# Shaping an antibody Fv against an acyl carrier protein

The starting design is an antibody Fv that sits across an acidic face of its target, an acyl carrier protein from Actinomycetes. Its heavy chain points arginines at the target's carboxylates, while its light chain rests against a helix and a nearby loop.

Target sequence: MANEKPSEAEILAGLAEIVEEVAGVEADEVTADKSFVDDLDIDSLSMVEIAVQAEDRFEVKIPDNELANLKTVGDAVSYVSKNA

Starting design: VH: DVQLQESGPGLVKPSQSLSLTCTVTGYSITSERAINWIRQFPGNELEWMGYISRRGRTEYNPSLKSRISITRDTSKNQFFLQLNPVTTEDTATYYCARLGKKPFGPMYWGQGTLVTVSA VL: DIKMTQSPSLMSASPGEKVTMTCSASSSVSLVYWYQQKPRSSPKPWIYLNSKLASGVPARFSGSGSGTSYSLTISSMEAEDAATYYCQQLYYEPFTFGAGTKLEIK

Predicted starting complex, target first:
């Protein structure tokens, strides 16, 4: 039970894997200061798919209004960490 | 196994260009991980210099941004570091390195090549 | 840039002693790696993703920490563990290293 919540390192690695699968961006590029749109060139349809896969993988809800606020990878790691 | 081998001239004069090659065996550049360049100074301090990603995107340490270029030749599984101009403060052992297969896996380093910058 | 401060810079331990060295970040980071380096050799992956052991690393090693404070622990010192250990954060670019902890055998 104590091991059910992922660490931020595990969340980052998992998000990086999802981003690579969905958008073709190499996981190694997916570091905390990268903007999904400006740095990783991820379009809005891919962002929705990434969010859906992140919700499933981490058992978290990411409503559309929250998704709009997740500009960087670090924002996403923080959100998932707080809400998983 | 993936292997990384650095090569290039061991001696460079100040104000000239340092050019190094990283040759990678055991995988394709276009299907694998970013290649990083890292250097170790004579006092053993380590500095991350930058990387080039699978898709060809580069990121550089801001301390080197005006002098550094990382490029690649995907047909030969080779990566290149250029640092121009150099000073004696650029004397270091230069490594290429990459993360393992999984996202943020272990970092595997080449054997390193010493570059001395001396008049 | 995030400064990584390793402590102590030099330490020694007798065989069988527990060893703990630390790596502190100037701001919170969530991703820290550790490397072992012996003289005339390149650094070897040792601990990645804060706490995972790289292939071939003995189970007496462990990594722990979060935020700004990370540590590498050897539960029982062996002569072969004498080396310099470096930490690196990979969370924010540039990916900065600590100055190293040199561990000697008594």
């Amino acid at each position: 039970m104590a091991n059910e919540k992922p660490s931020e390192a595990e969340i980052l690695a998992g998000l990086a894997e999802i981003v690579e699968e969905v958008a073709g961006v190499e996981a190694d590029e997916v570091t905390a200061d990268k903007s999904f749109v400006d740095d990783l060139d991820i379009d809005s349809l891919s962002m929705v798919e990434i969010a859906v896969q992140a919700e499933d993988r981490f058992e978290v809800k990411i409503p559309d209004n929250e998704l709009a606020n997740l500009k960087t990878v670090g924002d996403a790691v923080s959100y998932v960490s707080k809400n998983a | 196994d993936v292997q990384l081998q650095e090569s290039g001239p061991g001696l460079v004069k100040p104000s000239q260009s340092l050019s190094l090659t990283c040759t990678v065996t055991g995988y394709s550049i276009t299907s694998e991980r970013a290649i990083n360049w890292i250097r170790q100074f004579p006092g053993n301090e380590l500095e991350w210099m930058g990387y080039i990603s699978r898709r060809g995107r580069t990121e550089y340490n801001p301390s080197l941004k005006s002098r550094i270029s990382i490029t690649r030749d995907t047909s030969k599984n080779q990566f290149f570091l250029q640092l121009n101009p150099v000073t004696t403060e650029d004397t270091a052992t230069y490594y290429c390195a990459r993360l393992g297969k999984k996202p943020f896996g272990p970092m595997y380093w080449g054997q390193g090549t010493l570059v001395t910058v001396s008049a | 840039d995030i400064k990584m401060t390793q402590s102590p810079s030099l330490m020694s331990a007798s065989p069988g002693e527990k060893v703990t060295m630390t790596c502190s970040a100037s701001s919170s980071v969530s991703l820290v790696y550790w490397y072992q380096q012996k003289p005339r050799s390149s650094p070897k992956p040792w601990i990645y993703l804060n706490s995972k052991l790289a292939s071939g690393v003995p189970a007496r090693f462990s990594g722990s920490g979060s935020g700004t404070s990370y540590s590498l622990t050897i539960s029982s010192m062996e002569a072969e563990d004498a080396a310099t250990y470096y930490c690196q954060q990979l969370y924010y670019e540039p990916f900065t290293f600590g100055a190293g902890t040199k561990l000697e055998i008594k």

Binder residues carry the prefix H: or L: for the heavy or light chain, and target residues have none. Numbering is sequential along each chain. All structures and outcomes here are computed, not measured, and real binding may differ.

H:Arg33 and H:Arg54 pair with Glu20, while H:Arg55 and H:Arg57 reach the patch formed by Glu29, Asp39 and Asp41. H:Phe104 and L:Tyr91 lie against Leu12 on the helix, and CDR-L3 follows the loop from Thr31 to Lys34. Each mutant is built on and compared with the incumbent, the best design so far.

## The acidic patch and its rim

Does H:Arg33Tyr/H:Arg55Gly/L:Leu49Ile compromise binding?

Yes, predicted binding is severely compromised, and the starting design stays. H:Arg33 had paired with Glu20, H:Arg55 with Glu29 and Asp41, and L:Leu49 had touched Ala9. The mutant cannot be placed reliably on the target, so its contacts are unknown. Lost positive charge is a plausible cause, but no substitution can be singled out.

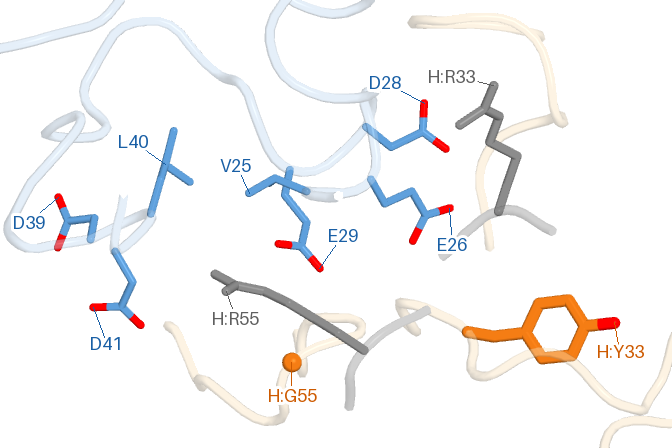
H:Arg55Gly and H:Arg33Tyr near Glu26, Asp28, Glu29 and Asp41, with old side chains gray, new ones orange and target residues blue. The close-ups each come from a single predicted structure, whose polar contacts are dashed; the description keeps to bonds found in a majority of the models.

Is H:Glu59Tyr an upgrade or a downgrade for binding?

It is a predicted upgrade and becomes the incumbent. The tyrosine keeps the glutamate's contact with Lys34 and also reaches Glu29, lying against it and forming a hydrogen bond. Offering a donor in place of a negative charge may suit this acidic neighborhood. Elsewhere, H:Phe104 gains contact with Asp28, though H:Arg33 lets go of Glu20 and H:Tyr51 loses its bond to Lys34.

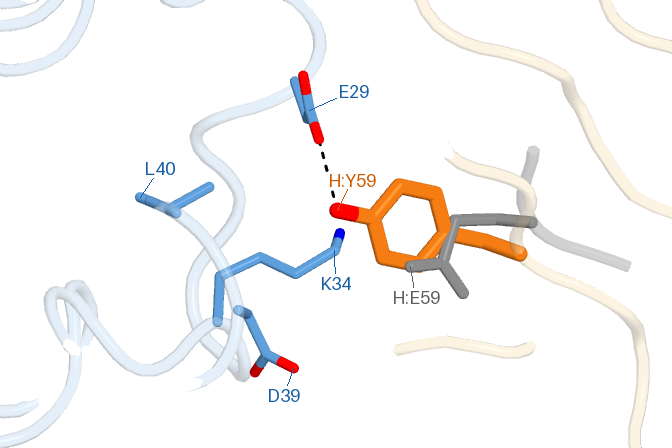
H:Glu59Tyr beside Glu29, Lys34 and Asp39.

## Where CDR-H3 and CDR-L3 meet the target

Would H:Phe104Leu/L:Phe95Trp be a step backward?

Yes, modelled binding worsens, and the pair is set aside. The leucine still touches Leu12 and Ala13 but gives up the phenylalanine's contacts with Asp28 and Thr31. The tryptophan meets Thr31 as its predecessor did. Thinner packing may be the cost in this setting, though the result does not judge either substitution alone.

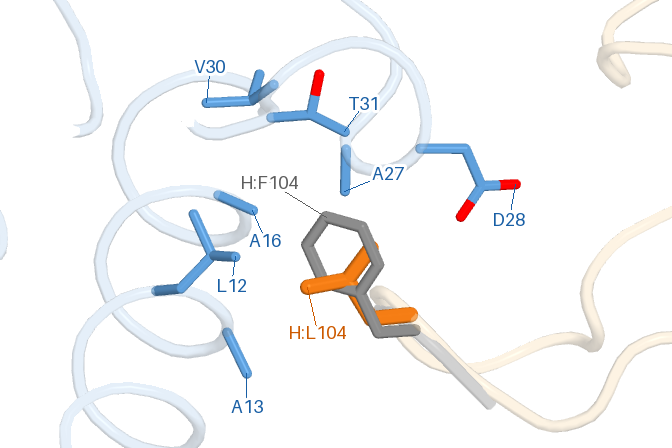
H:Phe104Leu among Leu12, Ala13, Asp28 and Thr31.

Does H:Leu99Arg/H:Phe104Leu/L:Glu93Thr reduce binding?

No, it increases predicted binding, and all three substitutions are carried forward. H:Arg99 forms a salt bridge with Asp28, which leucine merely touched. L:Thr93 gives up a salt bridge to Lys34 but replaces a like-charge encounter with Asp33 by a hydrogen bond. H:Leu104 again keeps only Leu12 and Ala13, and H:Arg33 returns from Glu26 and Asp28 to Glu20. Better charge matching probably helps, although the credit belongs to the set.

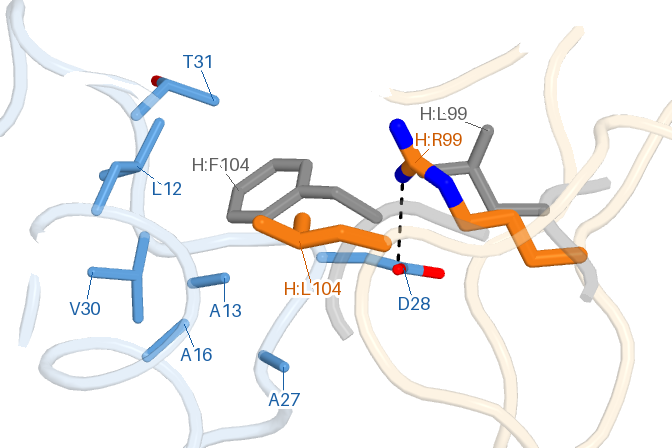
H:Phe104Leu and H:Leu99Arg near Leu12, Ala13 and Asp28.

After L:Tyr91Met/L:Tyr92Ser, does the binder attach better than before?

No, it is expected to attach far less well, so both tyrosines stay. Methionine preserves the backbone hydrogen bond to Ala32 but loses Leu12, while serine keeps Asp33 and loses Ala32. The two rings together seem to supply a broad packing surface that slimmer side chains cannot match.

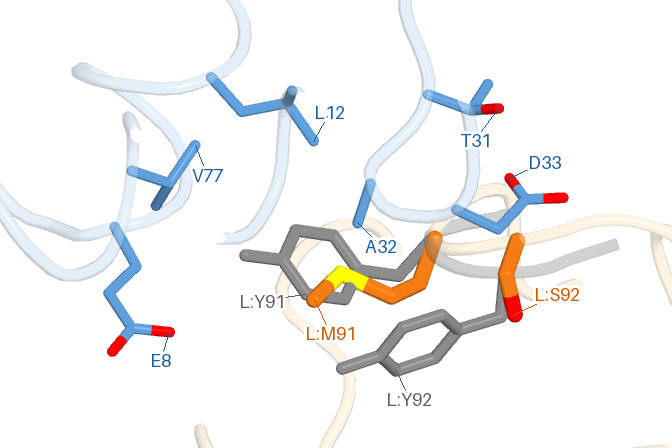
L:Tyr91Met and L:Tyr92Ser facing Leu12, Ala32 and Asp33.

## CDR-H2 and the light-chain flank

What does H:Arg55Asn do to affinity?

It leaves predicted affinity about unchanged, and the incumbent stands. The arginine's salt bridges to Glu29 and Asp41 give way to a hydrogen bond with the Gly24 backbone. Neighboring H:Arg57 takes up a salt bridge with Glu29, which may explain why such a well-connected residue can be replaced.

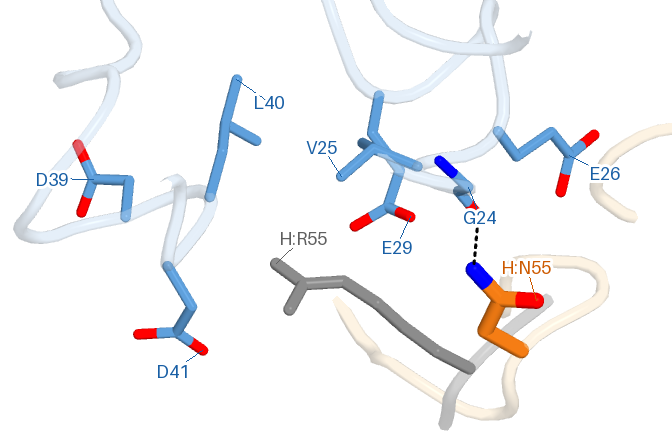
H:Arg55Asn near Gly24, Glu29 and Asp41.

Is binding compromised by H:Arg55Met/H:Arg99Lys/L:Ser30Phe?

Yes, heavily so in the prediction, and the mutant is dropped. Methionine only grazes Gly24 and makes none of the arginine's salt bridges. Lysine keeps the pairing with Asp28, while phenylalanine touches Glu8 without serine's hydrogen bond. H:Ser53 also loses its bond to Glu29. These polar losses may add up, but their shares cannot be separated.

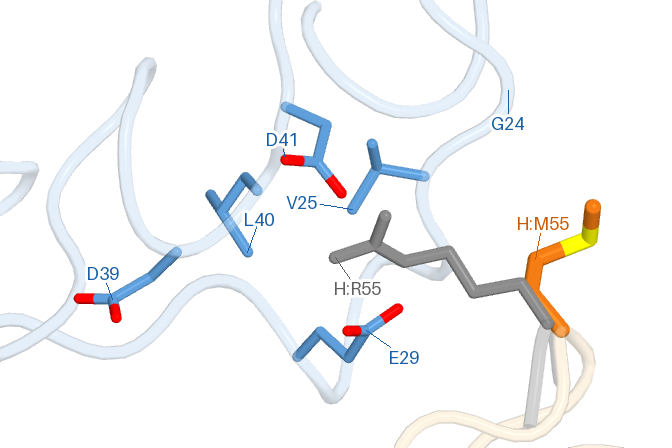
H:Arg55Met with Gly24, Glu29 and Asp41.

For binding, is L:Phe95Tyr an upgrade or a downgrade?

It is a large computed downgrade and is not kept. Both rings rest on Thr31, and H:Arg99 even gains packing against Asp28, so the contacts do not explain the result. One possibility is that the added hydroxyl is shielded from water without finding a partner.

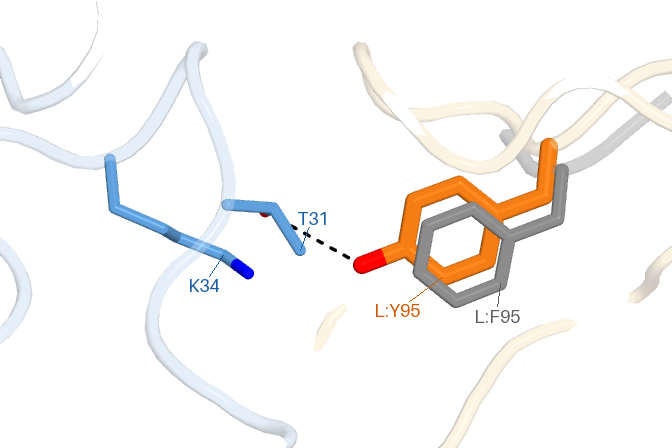
L:Phe95Tyr beside Thr31 and Lys34.

Would H:Arg55Phe/H:Tyr59Phe/L:Phe95Tyr set the binder back?

Yes, predicted binding worsens, leaving the incumbent in place. H:Phe55 lies along Gly24, Val25 and Glu26 instead of forming salt bridges. H:Phe59 retains Lys34 but, lacking a hydroxyl, loses the hydrogen bonds to Glu29 and the Asp39 backbone. L:Tyr95 still meets Thr31. The setback is smaller than with L:Phe95Tyr alone, so the heavy-chain losses cannot simply be blamed.

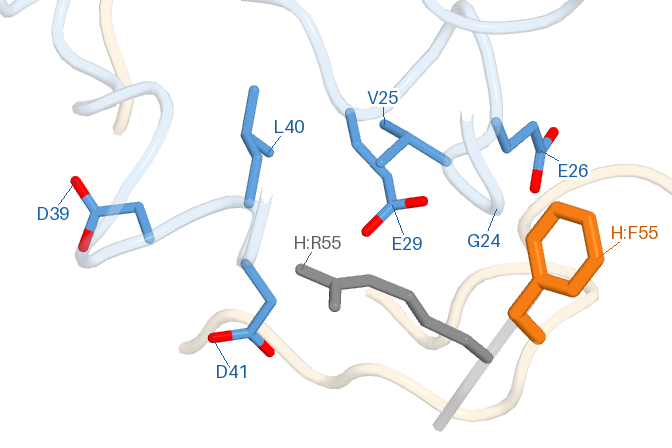
H:Arg55Phe alongside Gly24, Val25, Glu26 and Glu29.

Does H:Arg57Lys reduce binding?

No, modelled binding holds, and with no clear gain the arginine stays. Lysine preserves the salt bridge to Asp41 and the hydrogen bond to the Asp39 backbone, while shedding the packing on Asp39 and a bond to the Asp38 backbone. A flexible, positively charged side chain appears sufficient here.

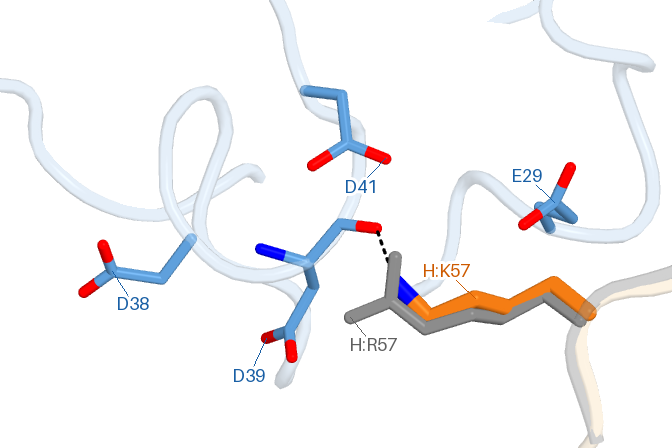
H:Arg57Lys near Asp38, Asp39 and Asp41.

## Around Asp28 and Glu20

Does the binder attach better after H:Arg33Lys/H:Leu104Phe?

No, it is predicted to attach about as before, and neither substitution is adopted. Lysine pairs with Glu26 and Asp28 in place of Glu20. Phenylalanine extends the packing from Leu12 and Ala13 to Ala16, Ala27 and Asp28, but H:Pro103 loses Glu17 and H:Tyr51 loses Glu29. The gains and losses may cancel.

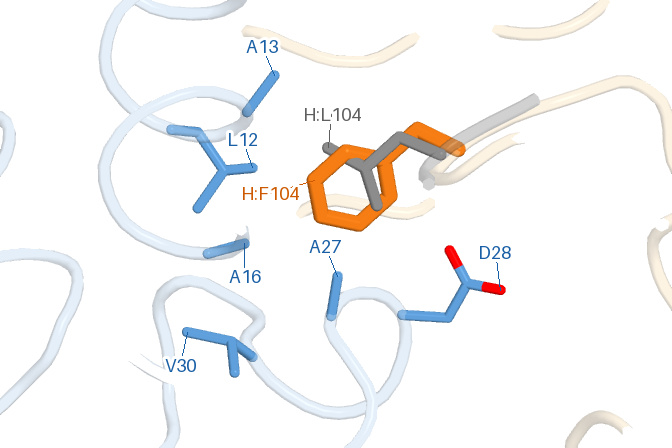
H:Leu104Phe among Leu12, Ala13, Ala16, Ala27 and Asp28.

What happens to affinity with H:Arg99Glu?

Computed affinity falls sharply, so the arginine remains. Its salt bridge with Asp28 is replaced by one carboxylate pressed against another. Repulsion is the likely cause, and a new salt bridge from H:Arg33 to Asp28 does not make up for it.

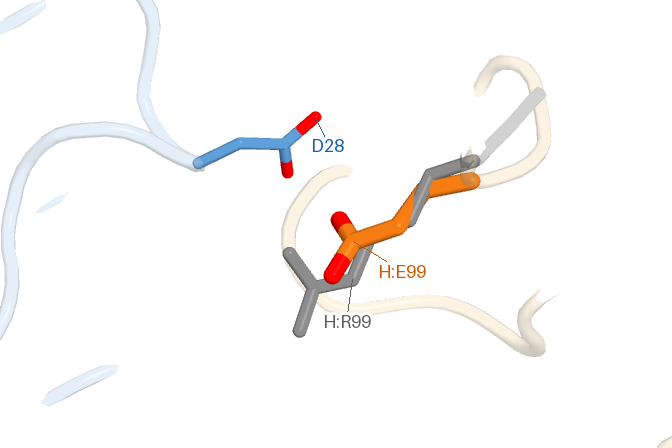
H:Arg99Glu opposite Asp28.

Does H:Arg33His compromise binding?

Yes, binding is expected to weaken, and the incumbent is retained. The salt bridge to Glu20 disappears, and histidine finds no lasting partner. Nearby, H:Ala34 and H:Arg54 lose hydrogen bonds to Glu26 and Gly24, respectively. Histidine is shorter and mostly uncharged, which probably makes it a poor match for these carboxylates.

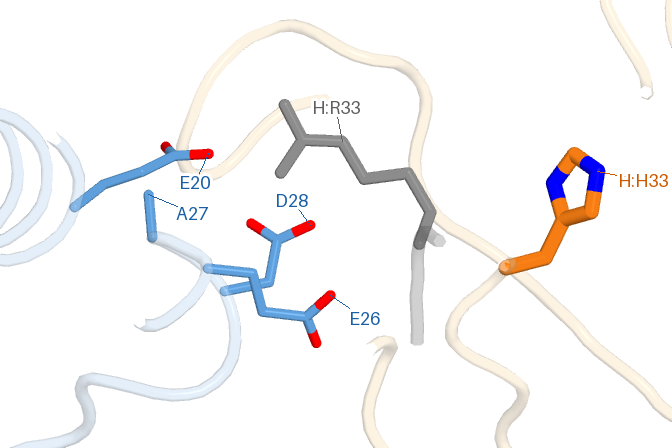
H:Arg33His near Glu20, Glu26 and Asp28.

## Around Thr31, Glu29 and the helix edge

Is the L:Leu90Tyr mutant an upgrade or a downgrade?

It is a steep downgrade in predicted binding and is discarded. Leucine only brushes Thr31, whereas tyrosine sits against it, and H:Arg33 gains contact with Glu26. These added contacts do not account for the decline. The larger ring may crowd CDR-L3 or its neighbors.

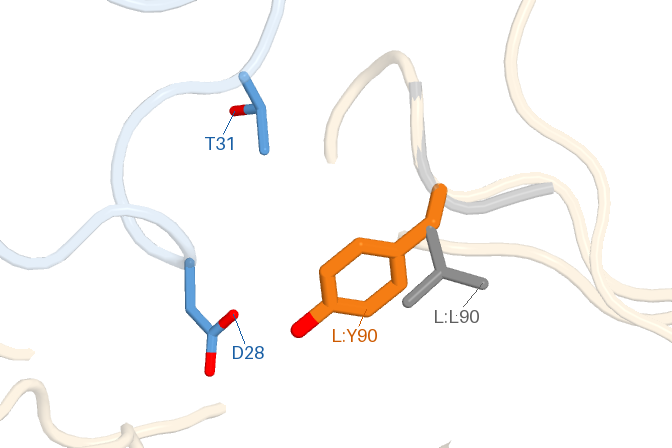
L:Leu90Tyr beside Thr31 and Asp28.

Would H:Ser53Asn be a step backward?

Yes, modelled binding worsens greatly, and serine stays. Asparagine still hydrogen-bonds to Glu29 but no longer nestles against it. H:Tyr51 and H:Arg55 also lose their packing there, and H:Arg55 loses its bond to the Asp39 backbone. This suggests a tight site where a larger side chain disturbs the surrounding loop.

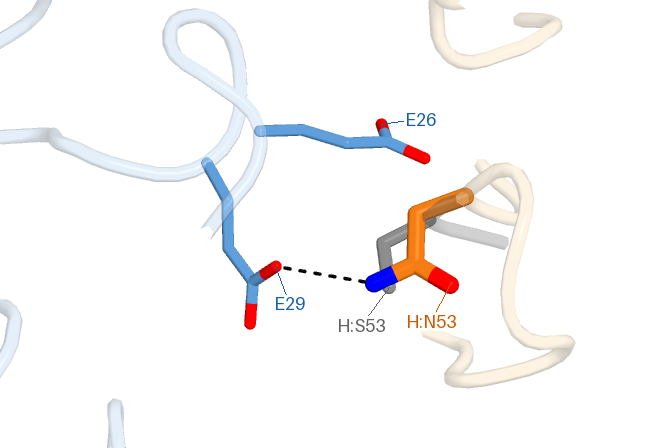
H:Ser53Asn with Glu26 and Glu29.

Does H:Ser53Asn/H:Tyr59Glu/L:Phe95Trp reduce binding?

Yes, it reduces predicted binding, and the incumbent holds. Asparagine keeps the hydrogen bond to Glu29 but shifts its packing to Glu26, while H:Arg55 again loses contacts. H:Glu59 trades tyrosine's hydrogen bonds for a salt bridge with Lys34, close to the like charge of Asp33. Tryptophan reaches Asp28 as well as Thr31. Given its effect alone, the asparagine is the leading suspect.

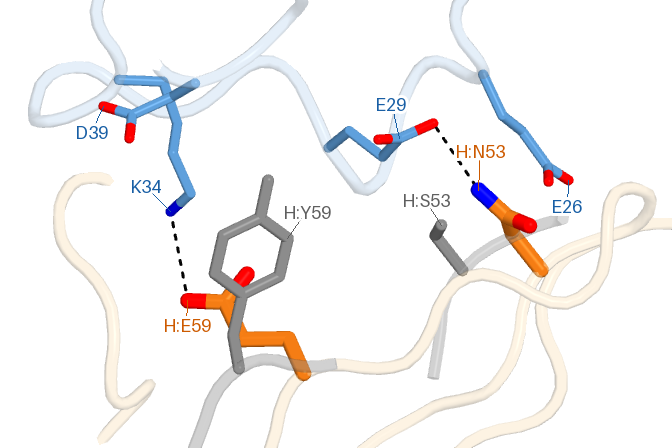
H:Tyr59Glu and H:Ser53Asn near Glu26, Glu29, Lys34 and Asp39.

With L:Ser30Val, does the binder attach better?

No, it is computed to attach less well, so valine is not kept. It touches Glu8 and Ala9 but cannot make serine's side-chain hydrogen bond to Glu8. At this end of the helix, a small polar group seems worth more than extra nonpolar contact.

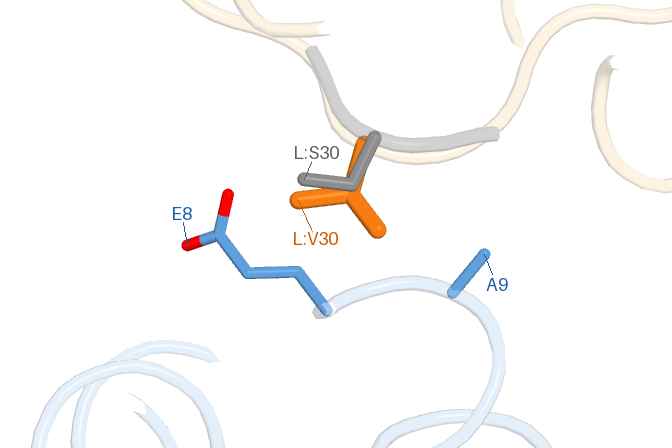
L:Ser30Val beside Glu8 and Ala9.

What does H:Tyr59Glu/L:Phe95Trp do to affinity?

It raises predicted affinity, and this mutant becomes the incumbent. Glutamate gives up the hydrogen bonds to Glu29 and Asp39 and pairs with Lys34, despite nearby Asp33. Tryptophan adds Asp28 to the Thr31 contact, and H:Asn36 and H:Tyr51 also engage Asp28, although H:Arg55 loses Asp41. The gain belongs to the pair. Since the same pair fares worse alongside H:Ser53Asn, the case for that serine grows stronger.

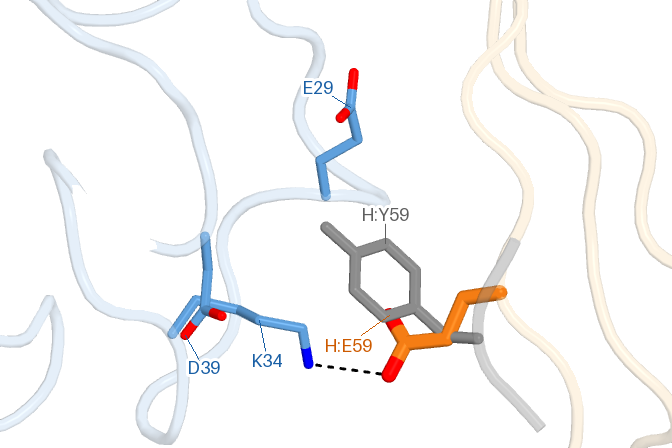
H:Tyr59Glu near Glu29, Lys34 and Asp39.

## The whole interface

The best design overall carries H:Leu99Arg/H:Phe104Leu/L:Glu93Thr/L:Phe95Trp, with H:Glu59 back as it began, and is predicted to bind far better than the start. Its modelled interface is a confident one. It includes H:Phe104Leu/L:Phe95Trp, a pair that lost ground earlier, which suggests that a substitution's value depends on its neighbors.

Final design: VH: DVQLQESGPGLVKPSQSLSLTCTVTGYSITSERAINWIRQFPGNELEWMGYISRRGRTEYNPSLKSRISITRDTSKNQFFLQLNPVTTEDTATYYCARRGKKPLGPMYWGQGTLVTVSA VL: DIKMTQSPSLMSASPGEKVTMTCSASSSVSLVYWYQQKPRSSPKPWIYLNSKLASGVPARFSGSGSGTSYSLTISSMEAEDAATYYCQQLYYTPWTFGAGTKLEIK

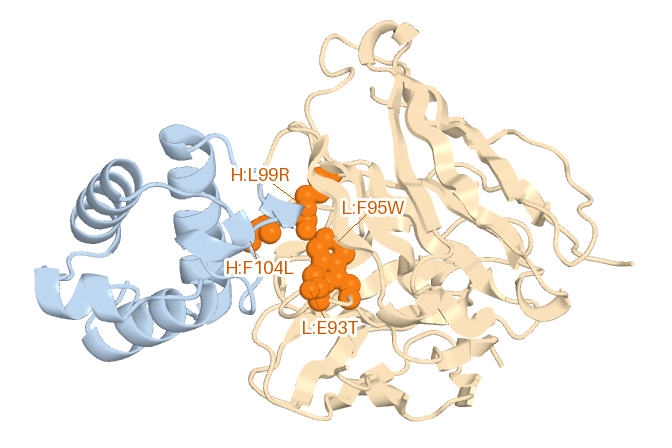
The final complex, with the target pale blue, the binder pale orange and side chains that differ from the start as orange spheres.

The predictions favor positive charge facing the target's acids, especially at H:99 against Asp28 and at H:33, which joins H:Arg54 at Glu20. The patch around Glu29 and Asp41 is more forgiving, accepting either asparagine at H:55 or lysine at H:57. Small hydrogen-bonding serines are preferred at H:53 against Glu29 and at L:30 against Glu8.

For packing, they favor the tyrosine pair at L:91 and L:92 over Leu12, Ala32 and Asp33, with leucine or phenylalanine at H:104 on the helix. In combination with other substitutions, they also favor neutral L:Thr93 beside Asp33, H:Glu59 opposite Lys34, and L:Trp95 across Asp28 and Thr31.

They argue against an acid at H:99, histidine at H:33, asparagine at H:53, valine at L:30, tyrosine at L:90 or L:95, and removing the rings at L:91 and L:92 together.